# Editing a nanobody against a YdhG-like domain-containing protein

The starting design was a 112-residue nanobody (VHH) that met its target, a YdhG-like domain-containing protein, with all three CDRs and part of its framework. All structures and effects on binding described here were computed by a predictive model, not measured.

Target sequence: MTVVDDYISEFPEQTQSIMQQMRTIIHQEAPGVKEKISYGMPTFFTNGNLVHFAGYKKHIGFYPAPSAISQFEDQLKEYKYAKGSVQFPLNQPIPYDLIRKMVQFRVKESDL

Starting design: EVQLVESGGGLVQAGGSLRLSCVASGIIVSENFMAWYRQPPGNERDWVATIVGDDIVYADSVKGRFTVSRDNAKNTLYLQMNSLEPEDTATYYCWDEDNKIWGQGTLVTVSS

Predicted complex (target, then binder):
Amino acid sequence: MTVVDDYISEFPEQTQSIMQQMRTIIHQEAPGVKEKISYGMPTFFTNGNLVHFAGYKKHIGFYPAPSAISQFEDQLKEYKYAKGSVQFPLNQPIPYDLIRKMVQFRVKESDL
Amino acid sequence: EVQLVESGGGLVQAGGSLRLSCVASGIIVSENFMAWYRQPPGNERDWVATIVGDDIVYADSVKGRFTVSRDNAKNTLYLQMNSLEPEDTATYYCWDEDNKIWGQGTLVTVSS
Repeated sequence: MTVVDDYISEFPEQTQSIMQQMRTIIHQEAPGVKEKISYGMPTFFTNGNLVHFAGYKKHIGFYPAPSAISQFEDQLKEYKYAKGSVQFPLNQPIPYDLIRKMVQFRVKESDL
Repeated sequence: EVQLVESGGGLVQAGGSLRLSCVASGIIVSENFMAWYRQPPGNERDWVATIVGDDIVYADSVKGRFTVSRDNAKNTLYLQMNSLEPEDTATYYCWDEDNKIWGQGTLVTVSS
């Protein structure tokens, strides 16, 4: 039972399922990535932080760093996003393929 | 150049309140992944709260007593600290995760 398991367990079942799928995608694309809690949220890291995500009442926050937001901005325009963050509403399908691509980008940028 | 300048620290008796400010330049605080930390005397920095867009997360030790807010017109983060306890004594820092920049800190001393 990890600290990320403990974090996820405190959310409603729908949110838990989404976060577990995002967690799986991150591990698939970043073999050897480690997990911790930073900033009160699941953080995935190698030598430095790679991506974070957090559950909220009505959305998931995804924090893939400013470079990934900039790189994928055209595909993020339907979401609320900022320099290093994007929100995925829980009442809409979660764009797992886009999340995967953003993680892949961050892995390549981080020499992982 | 990115700069974060904290202010508002001081001496306060237990049960009292203080409001800290973090004035930023070189970034737009409403767009960045920002956090408050504190460093008790002789200890490591401890995470206090995160603000990213509209999303705010608090450490359990301050939940219900501390409130993060911001004034976008002044490009300033605030930390309202109520019901202060001696264990809240620390130097308080704001942190910009996107640029990896610390402020210089502001000292809060809570006397019994």

Residues are numbered sequentially along each chain, not by an antibody scheme.

The binder gathered F33, A35, Y37, W47, T50, W95 and E97 around Y39, a tyrosine in a target loop, and F33 also touched target M41 and Y63. In CDR2, V52 lay against target Y63, D54 formed a salt bridge with target K80, D55 hydrogen-bonded to target H59 and Q87, and V57 rested on target Y56. Binder E31 shared a backbone hydrogen bond with target K83, and binder D98 lay against P66 in a target helix.

Each variant was built on the working design, meaning the best one so far, and compared with it.

## 1. E31D+D55E

Given E31D+D55E, the binder was predicted to bind about as well as before, and the starting design remained the working design. In CDR1, D31 kept the backbone bond to target K83 and also packed against it. The longer E55 still lay against target Y56 and H59 but lost the hydrogen bonds to H59 and Q87, while binder V57 came off Y56. Both edits preserved a negative charge, which may have softened their effect.

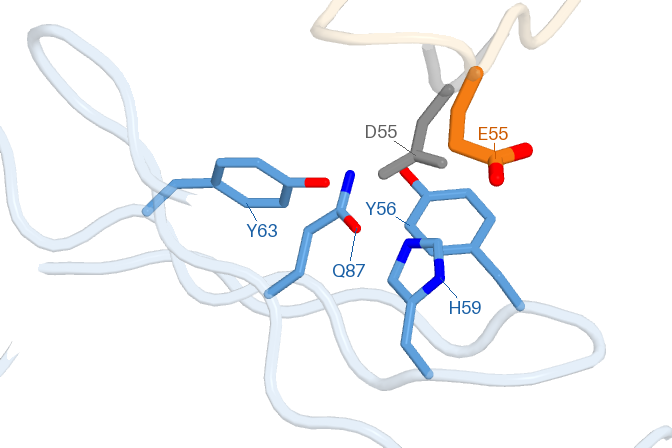
D55E is shown with the old side chain in gray, the new one in orange, and target Y56, H59, Y63 and Q87 in blue. Only one of the repeated predictions is pictured each time, with dashes for its possible hydrogen bonds; the description keeps to bonds found in a majority of the models.

## 2. D55W

With D55W in place, predicted binding fell far below that of the working design, and the edit was dropped. The aspartate had fitted against target Y56 and H59 while hydrogen-bonding to H59 and Q87. The variant could not be placed reliably on the target, so its contacts are unknown. A bulky, uncharged indole was plausibly a poor substitute at this polar site.

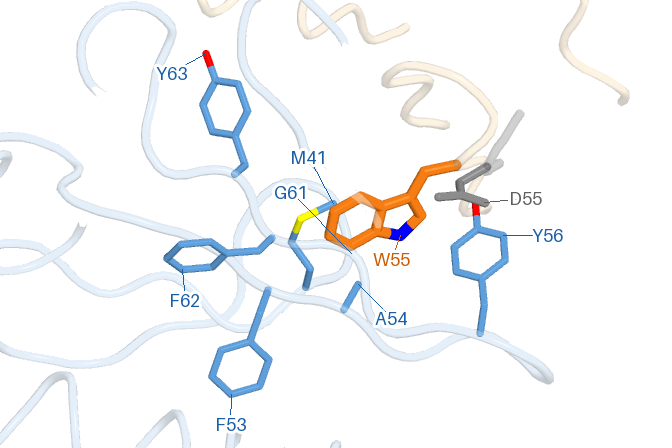
D55W is shown with target residues including M41, A54, Y56 and Y63.

## 3. E31I+V57K

The computed outcome of E31I+V57K was a large loss, and neither edit was kept. I31 lost the backbone bond to target K83 and only grazed A82 and S85. K57 lay against target Y56 as the valine had, but brought a charge to a previously hydrophobic contact. Either change could have been responsible.

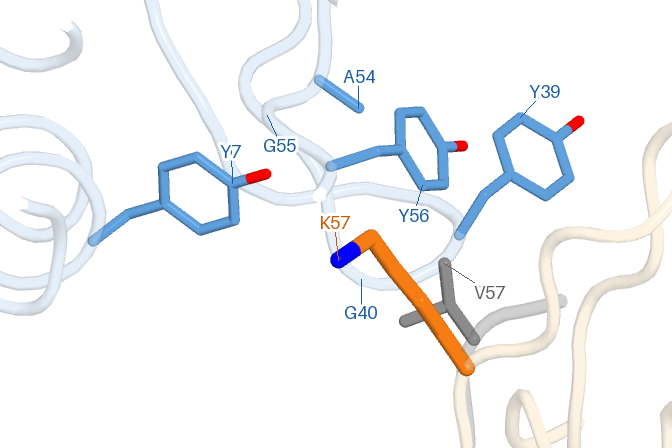
V57K is shown with target residues including Y39, G40, A54 and Y56.

## 4. E31D

The E31D mutant was expected to bind much as the working design did, and it was not adopted. The shorter acid lost the backbone bond to target K83 and made only faint contact with A82, K83 and G84. That bond therefore seemed dispensable, and its loss alone was unlikely to explain variant 3.

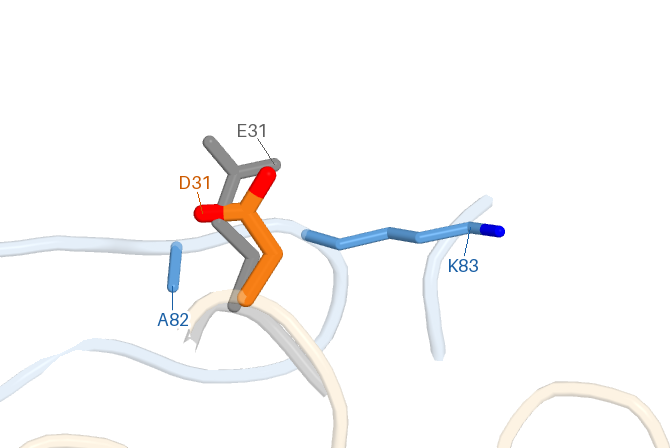
E31D is shown with target A82 and K83.

## 5. F33I+E97K

Following F33I+E97K, the binder was predicted to bind far more weakly, and the pair was discarded. F33 in CDR1 had spanned target Y39, M41 and Y63, while E97 in CDR3 had hydrogen-bonded to Y39. No dependable arrangement of the new complex emerged. Removing an aromatic ring and reversing a charge may have disrupted the pocket for target Y39, although the two effects could not be separated.

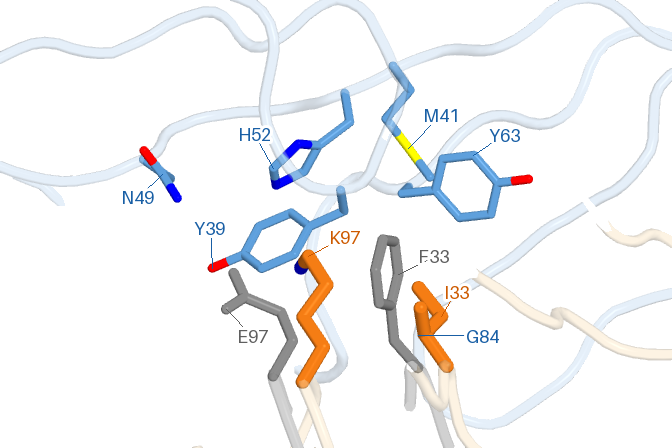
F33I+E97K is shown with target residues including Y39, M41, H52 and Y63.

## 6. T50F+D54T

With T50F+D54T present, the modelled hold on the target stayed about the same, so the working design was unchanged. F50 gave up the threonine's hydrogen bond to the backbone of target Y39 and packed against Y39 and M41. T54 exchanged the salt bridge with target K80 for a hydrogen bond to Q87. Binder V52 also reached target S85, while binder W95 stopped packing against Y39. The gains and losses may have roughly cancelled.

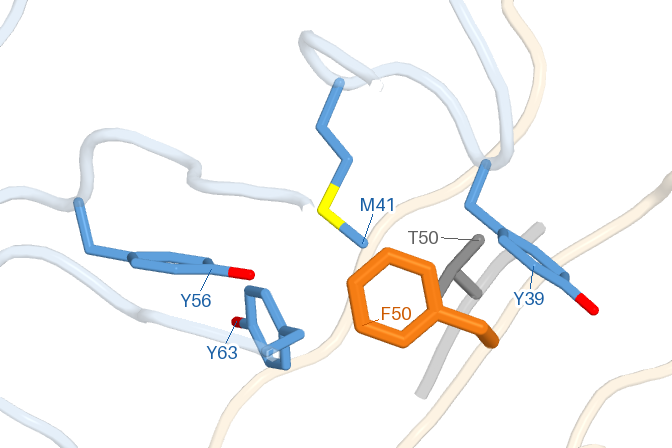
T50F is shown with target Y39, M41, Y56 and Y63.

## 7. T50D

Given T50D, the binder was predicted to bind much worse, and the edit was rejected. D50 still touched target Y39 but no longer bonded to its backbone, and binder D55 lost its hydrogen bond to target Q87. Since F50 had given up the same backbone bond without a net penalty, a likelier cause was the cost of burying a carboxylate beside the tyrosine.

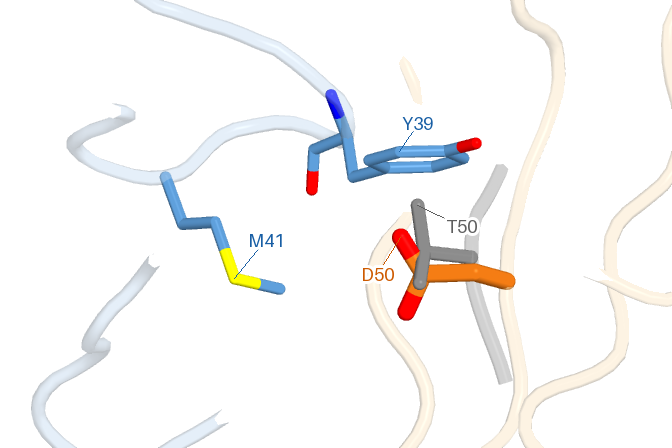
T50D is shown with target Y39 and M41.

## 8. D98N

With D98N in place, the binder roughly matched the working design in predicted binding, and D98 was retained. The neutral amide in CDR3 only brushed target P66, where the aspartate had packed, and binder E31 lost its backbone bond to target K83. Neither these contacts nor the charge appeared essential in this setting.

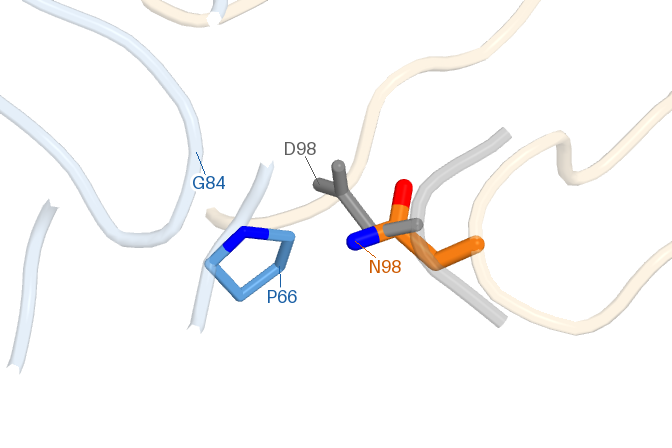
D98N is shown with target P66 and G84.

## 9. T50W+D54Y

The computed outcome of T50W+D54Y was little change, and neither edit was carried forward. W50 lay against target Y39 without the threonine's hydrogen bond, and Y54 replaced the salt bridge with packing along target K80, Y81 and A82. The binder shifted, separating its E31, F33 and A35 from their contacts with target K83, M41 and Y39, respectively. The added aromatic surface may have offset those losses.

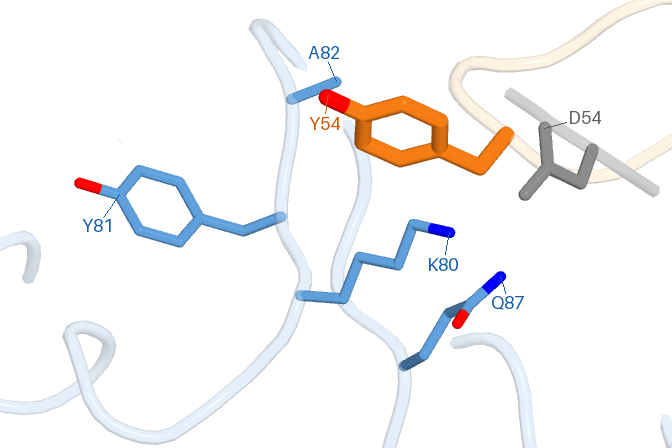
D54Y is shown with target K80, Y81, A82 and Q87.

## 10. D54G+V57I

The D54G+V57I mutant was expected to bind more tightly and became the working design. I57, one carbon larger than valine, kept the contact with target Y56 and extended to G40 and M41. G54 gave up the salt bridge with target K80 and scarcely reached Q87. Binder E31, F33 and D98 also lost their respective contacts with target K83, M41 and P66.

Broader hydrophobic packing may have helped, as may the backbone freedom that glycine gives a loop such as CDR2. The contacts alone did not explain the gain, and neither edit was tested separately.

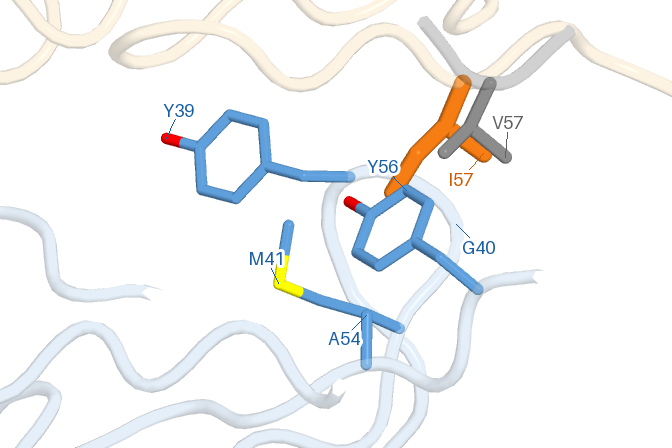
V57I is shown with target Y39, G40, M41, A54 and Y56.

## 11. I28T+G53D

Following I28T+G53D, the binder was predicted to bind more strongly, and both edits joined the working design. Position 28 in CDR1 had no persistent target contact before or after. G53 had only skimmed target A82 and S85, whereas D53 packed against K80 and A82, made backbone hydrogen bonds with K80 and Q87, and formed a salt bridge with K80.

The binder's E31, F33 and D98 contacts lost in variant 10 returned, although I57 left target M41 and D55 lost a hydrogen bond to target Y63. Giving target K80 an acidic partner again was the most visible explanation, but a contribution from I28T could not be excluded.

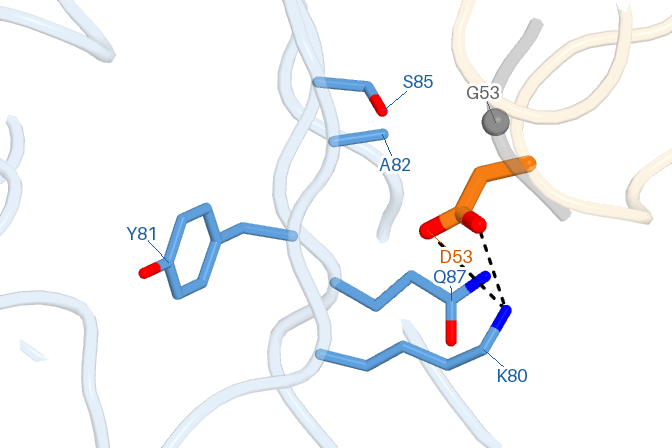
G53D is shown with target K80, Y81, A82, S85 and Q87.

## 12. D55R

With D55R present, the modelled hold on the target loosened sharply, and D55 was retained. R55 still lay against target Y56 but lost the packing with H59 and the hydrogen bonds to H59 and Q87. Nearby, binder D53 lost its contacts with target K80, including the salt bridge, and gained a hydrogen bond to S85. The long, positive side chain thus seemed to disturb its neighbour's site as well as its own.

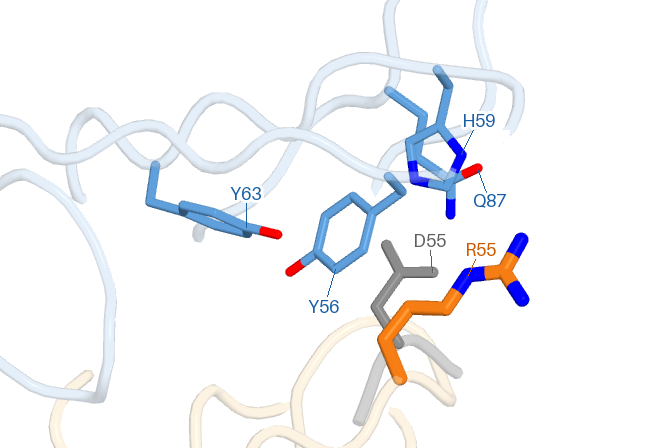
D55R is shown with target Y56, H59, Y63 and Q87.

## 13. F33W+T50L

Given F33W+T50L, the binder was predicted to bind far worse, and both edits were dropped. W33 kept the phenylalanine's partners and added target H52, while L50 touched target Y39 without bonding to its backbone. Binder A35 came off Y39, and binder E31 and D53 lost backbone bonds to target K83 and K80.

New contacts from binder D53, D55 and I57 to target S85, Y63 and M41 did not compensate. Enlarging two residues around the same tyrosine may have crowded it, since bulky residues at position 50 had been tolerated alongside F33.

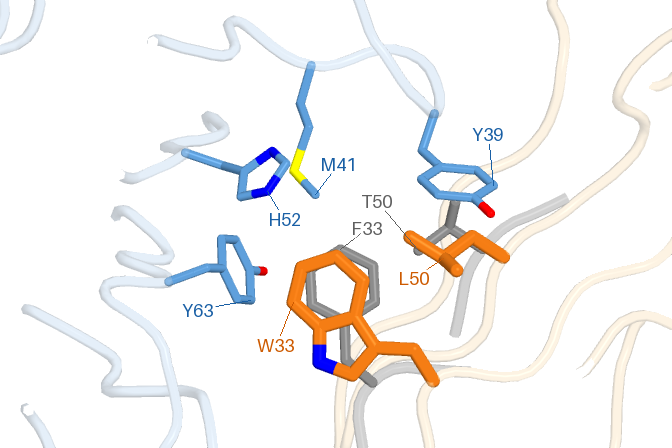
F33W+T50L is shown with target Y39, M41, H52 and Y63.

## 14. E97Y

With E97Y in place, the binder was predicted to outbind the working design, and the edit was kept. The glutamate had packed against target Y39 and hydrogen-bonded to it. Y97 gave up that bond but kept the packing, added packing against target H52, and hydrogen-bonded to N49 and H52. The gain belonged to this single edit, probably because tyrosine offered both a ring to lie against the target's aromatic residues and a hydroxyl to reach polar partners.

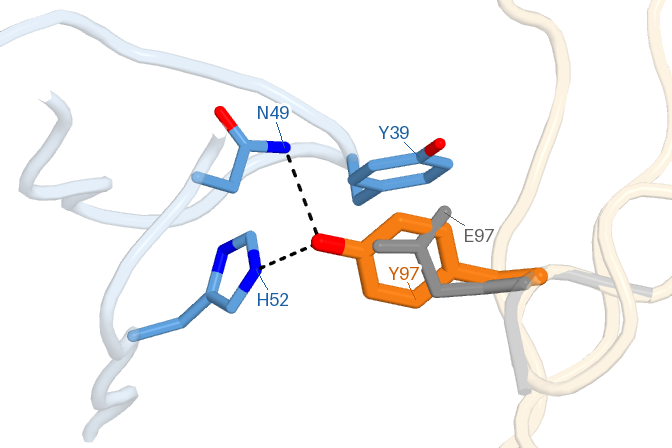
E97Y is shown with target Y39, N49 and H52.

## 15. A35S+D98N

The computed outcome of A35S+D98N was a loss, and the working design stood. S35 barely reached target Y39, where the alanine had packed, and N98 traded firm contact with target P66 and K83 for glancing contact with those residues and G84. Hydrogen bonds from binder W95 to target Y39 and from binder E31 to target K83 also disappeared. D98N alone had been neutral, which pointed toward the polar serine in the tyrosine's pocket, though that test used an earlier design.

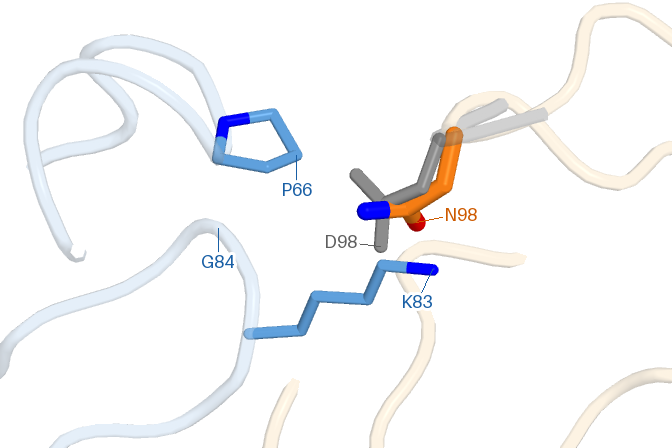
D98N is shown with target P66, K83 and G84.

## 16. F33L+D55F

The F33L+D55F mutant was expected to bind much less tightly and was set aside. L33 kept target Y39 but no longer reached M41 or Y63. F55 lay against target Y56 and H59 but could not make the aspartate's hydrogen bonds. Binder A35 also left target Y39, and binder D53 swapped its packing and salt bridge with target K80 for a bond to S85. Both edits removed interactions, so both may have contributed.

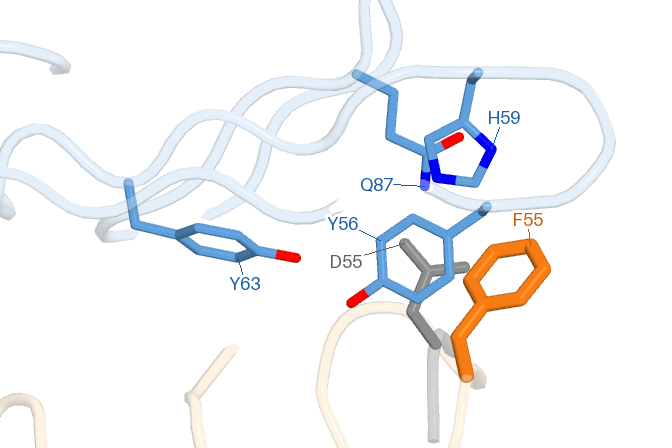
D55F is shown with target Y56, H59, Y63 and Q87.

## 17. E31Q+D55E

Following E31Q+D55E, the binder was predicted to bind about as strongly as before, and the edits were not adopted. Q31 kept the backbone bond to target K83, which needs no side-chain charge. E55 again lay against target Y56 and H59 without the aspartate's hydrogen bonds, and binder D53 lost its packing against target A82. This second tolerated glutamate suggested that negative charge at position 55 mattered more than those particular bonds.

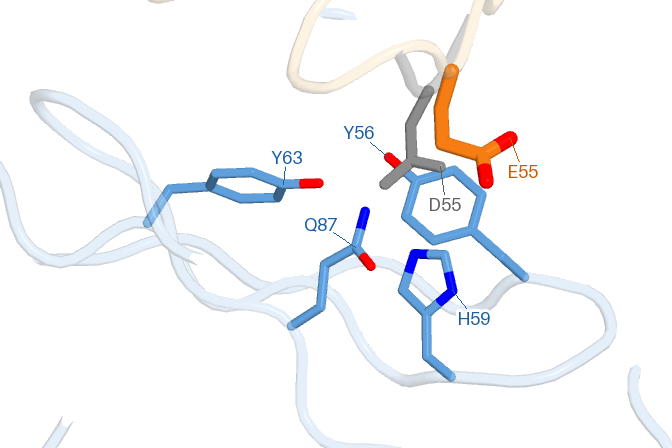
D55E is shown with target Y56, H59, Y63 and Q87.

## The final design

The best design overall was variant 14, which carried I28T+G53D+D54G+V57I+E97Y. It was predicted to bind far better than the starting design, and its interface was modelled with confidence.

Final design: EVQLVESGGGLVQAGGSLRLSCVASGITVSENFMAWYRQPPGNERDWVATIVDGDIIYADSVKGRFTVSRDNAKNTLYLQMNSLEPEDTATYYCWDYDNKIWGQGTLVTVSS

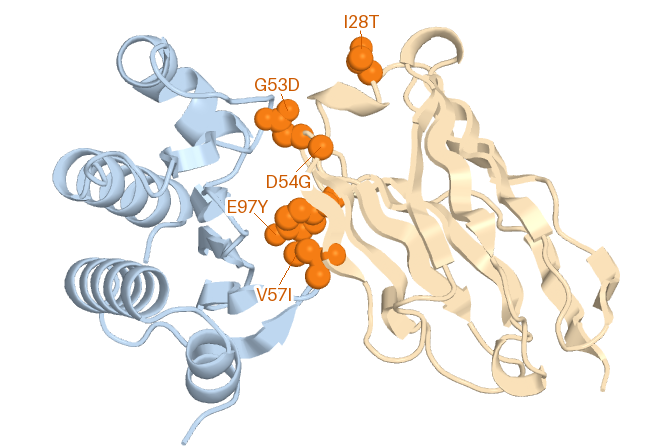
The whole final complex is shown with the target in pale blue, the binder in pale orange, and the side chains that differ from the start as orange spheres.

## What this target wants from a binder

The predictions favored a snug, largely aromatic pocket around target Y39, built from binder F33, A35, Y37, W47, T50, W95 and Y97. Tyrosine at position 97 extended the interface to target N49 and H52, the only gain traced to a single edit. Every variant that replaced F33 fared much worse, although each carried a second edit. Position 50 accepted threonine or, in paired edits, an aromatic residue. Binder Y37, W47 and W95 were never varied.

In CDR2, the predictions favored an acid at position 55, beside target Y56 and H59. They also favored aspartate at 53 facing target K80, glycine at 54, and isoleucine at 57 against target G40 and Y56, though each arrived as part of a pair. Binder positions 31 and 98 could tolerate conservative changes.

The predictions argued against tryptophan or arginine at binder position 55 and aspartate at 50. Less certainly, because they came in pairs, they also disfavored phenylalanine at 55, serine at 35, isoleucine at 31, lysine at 57 or 97, and enlarging 33 and 50 together.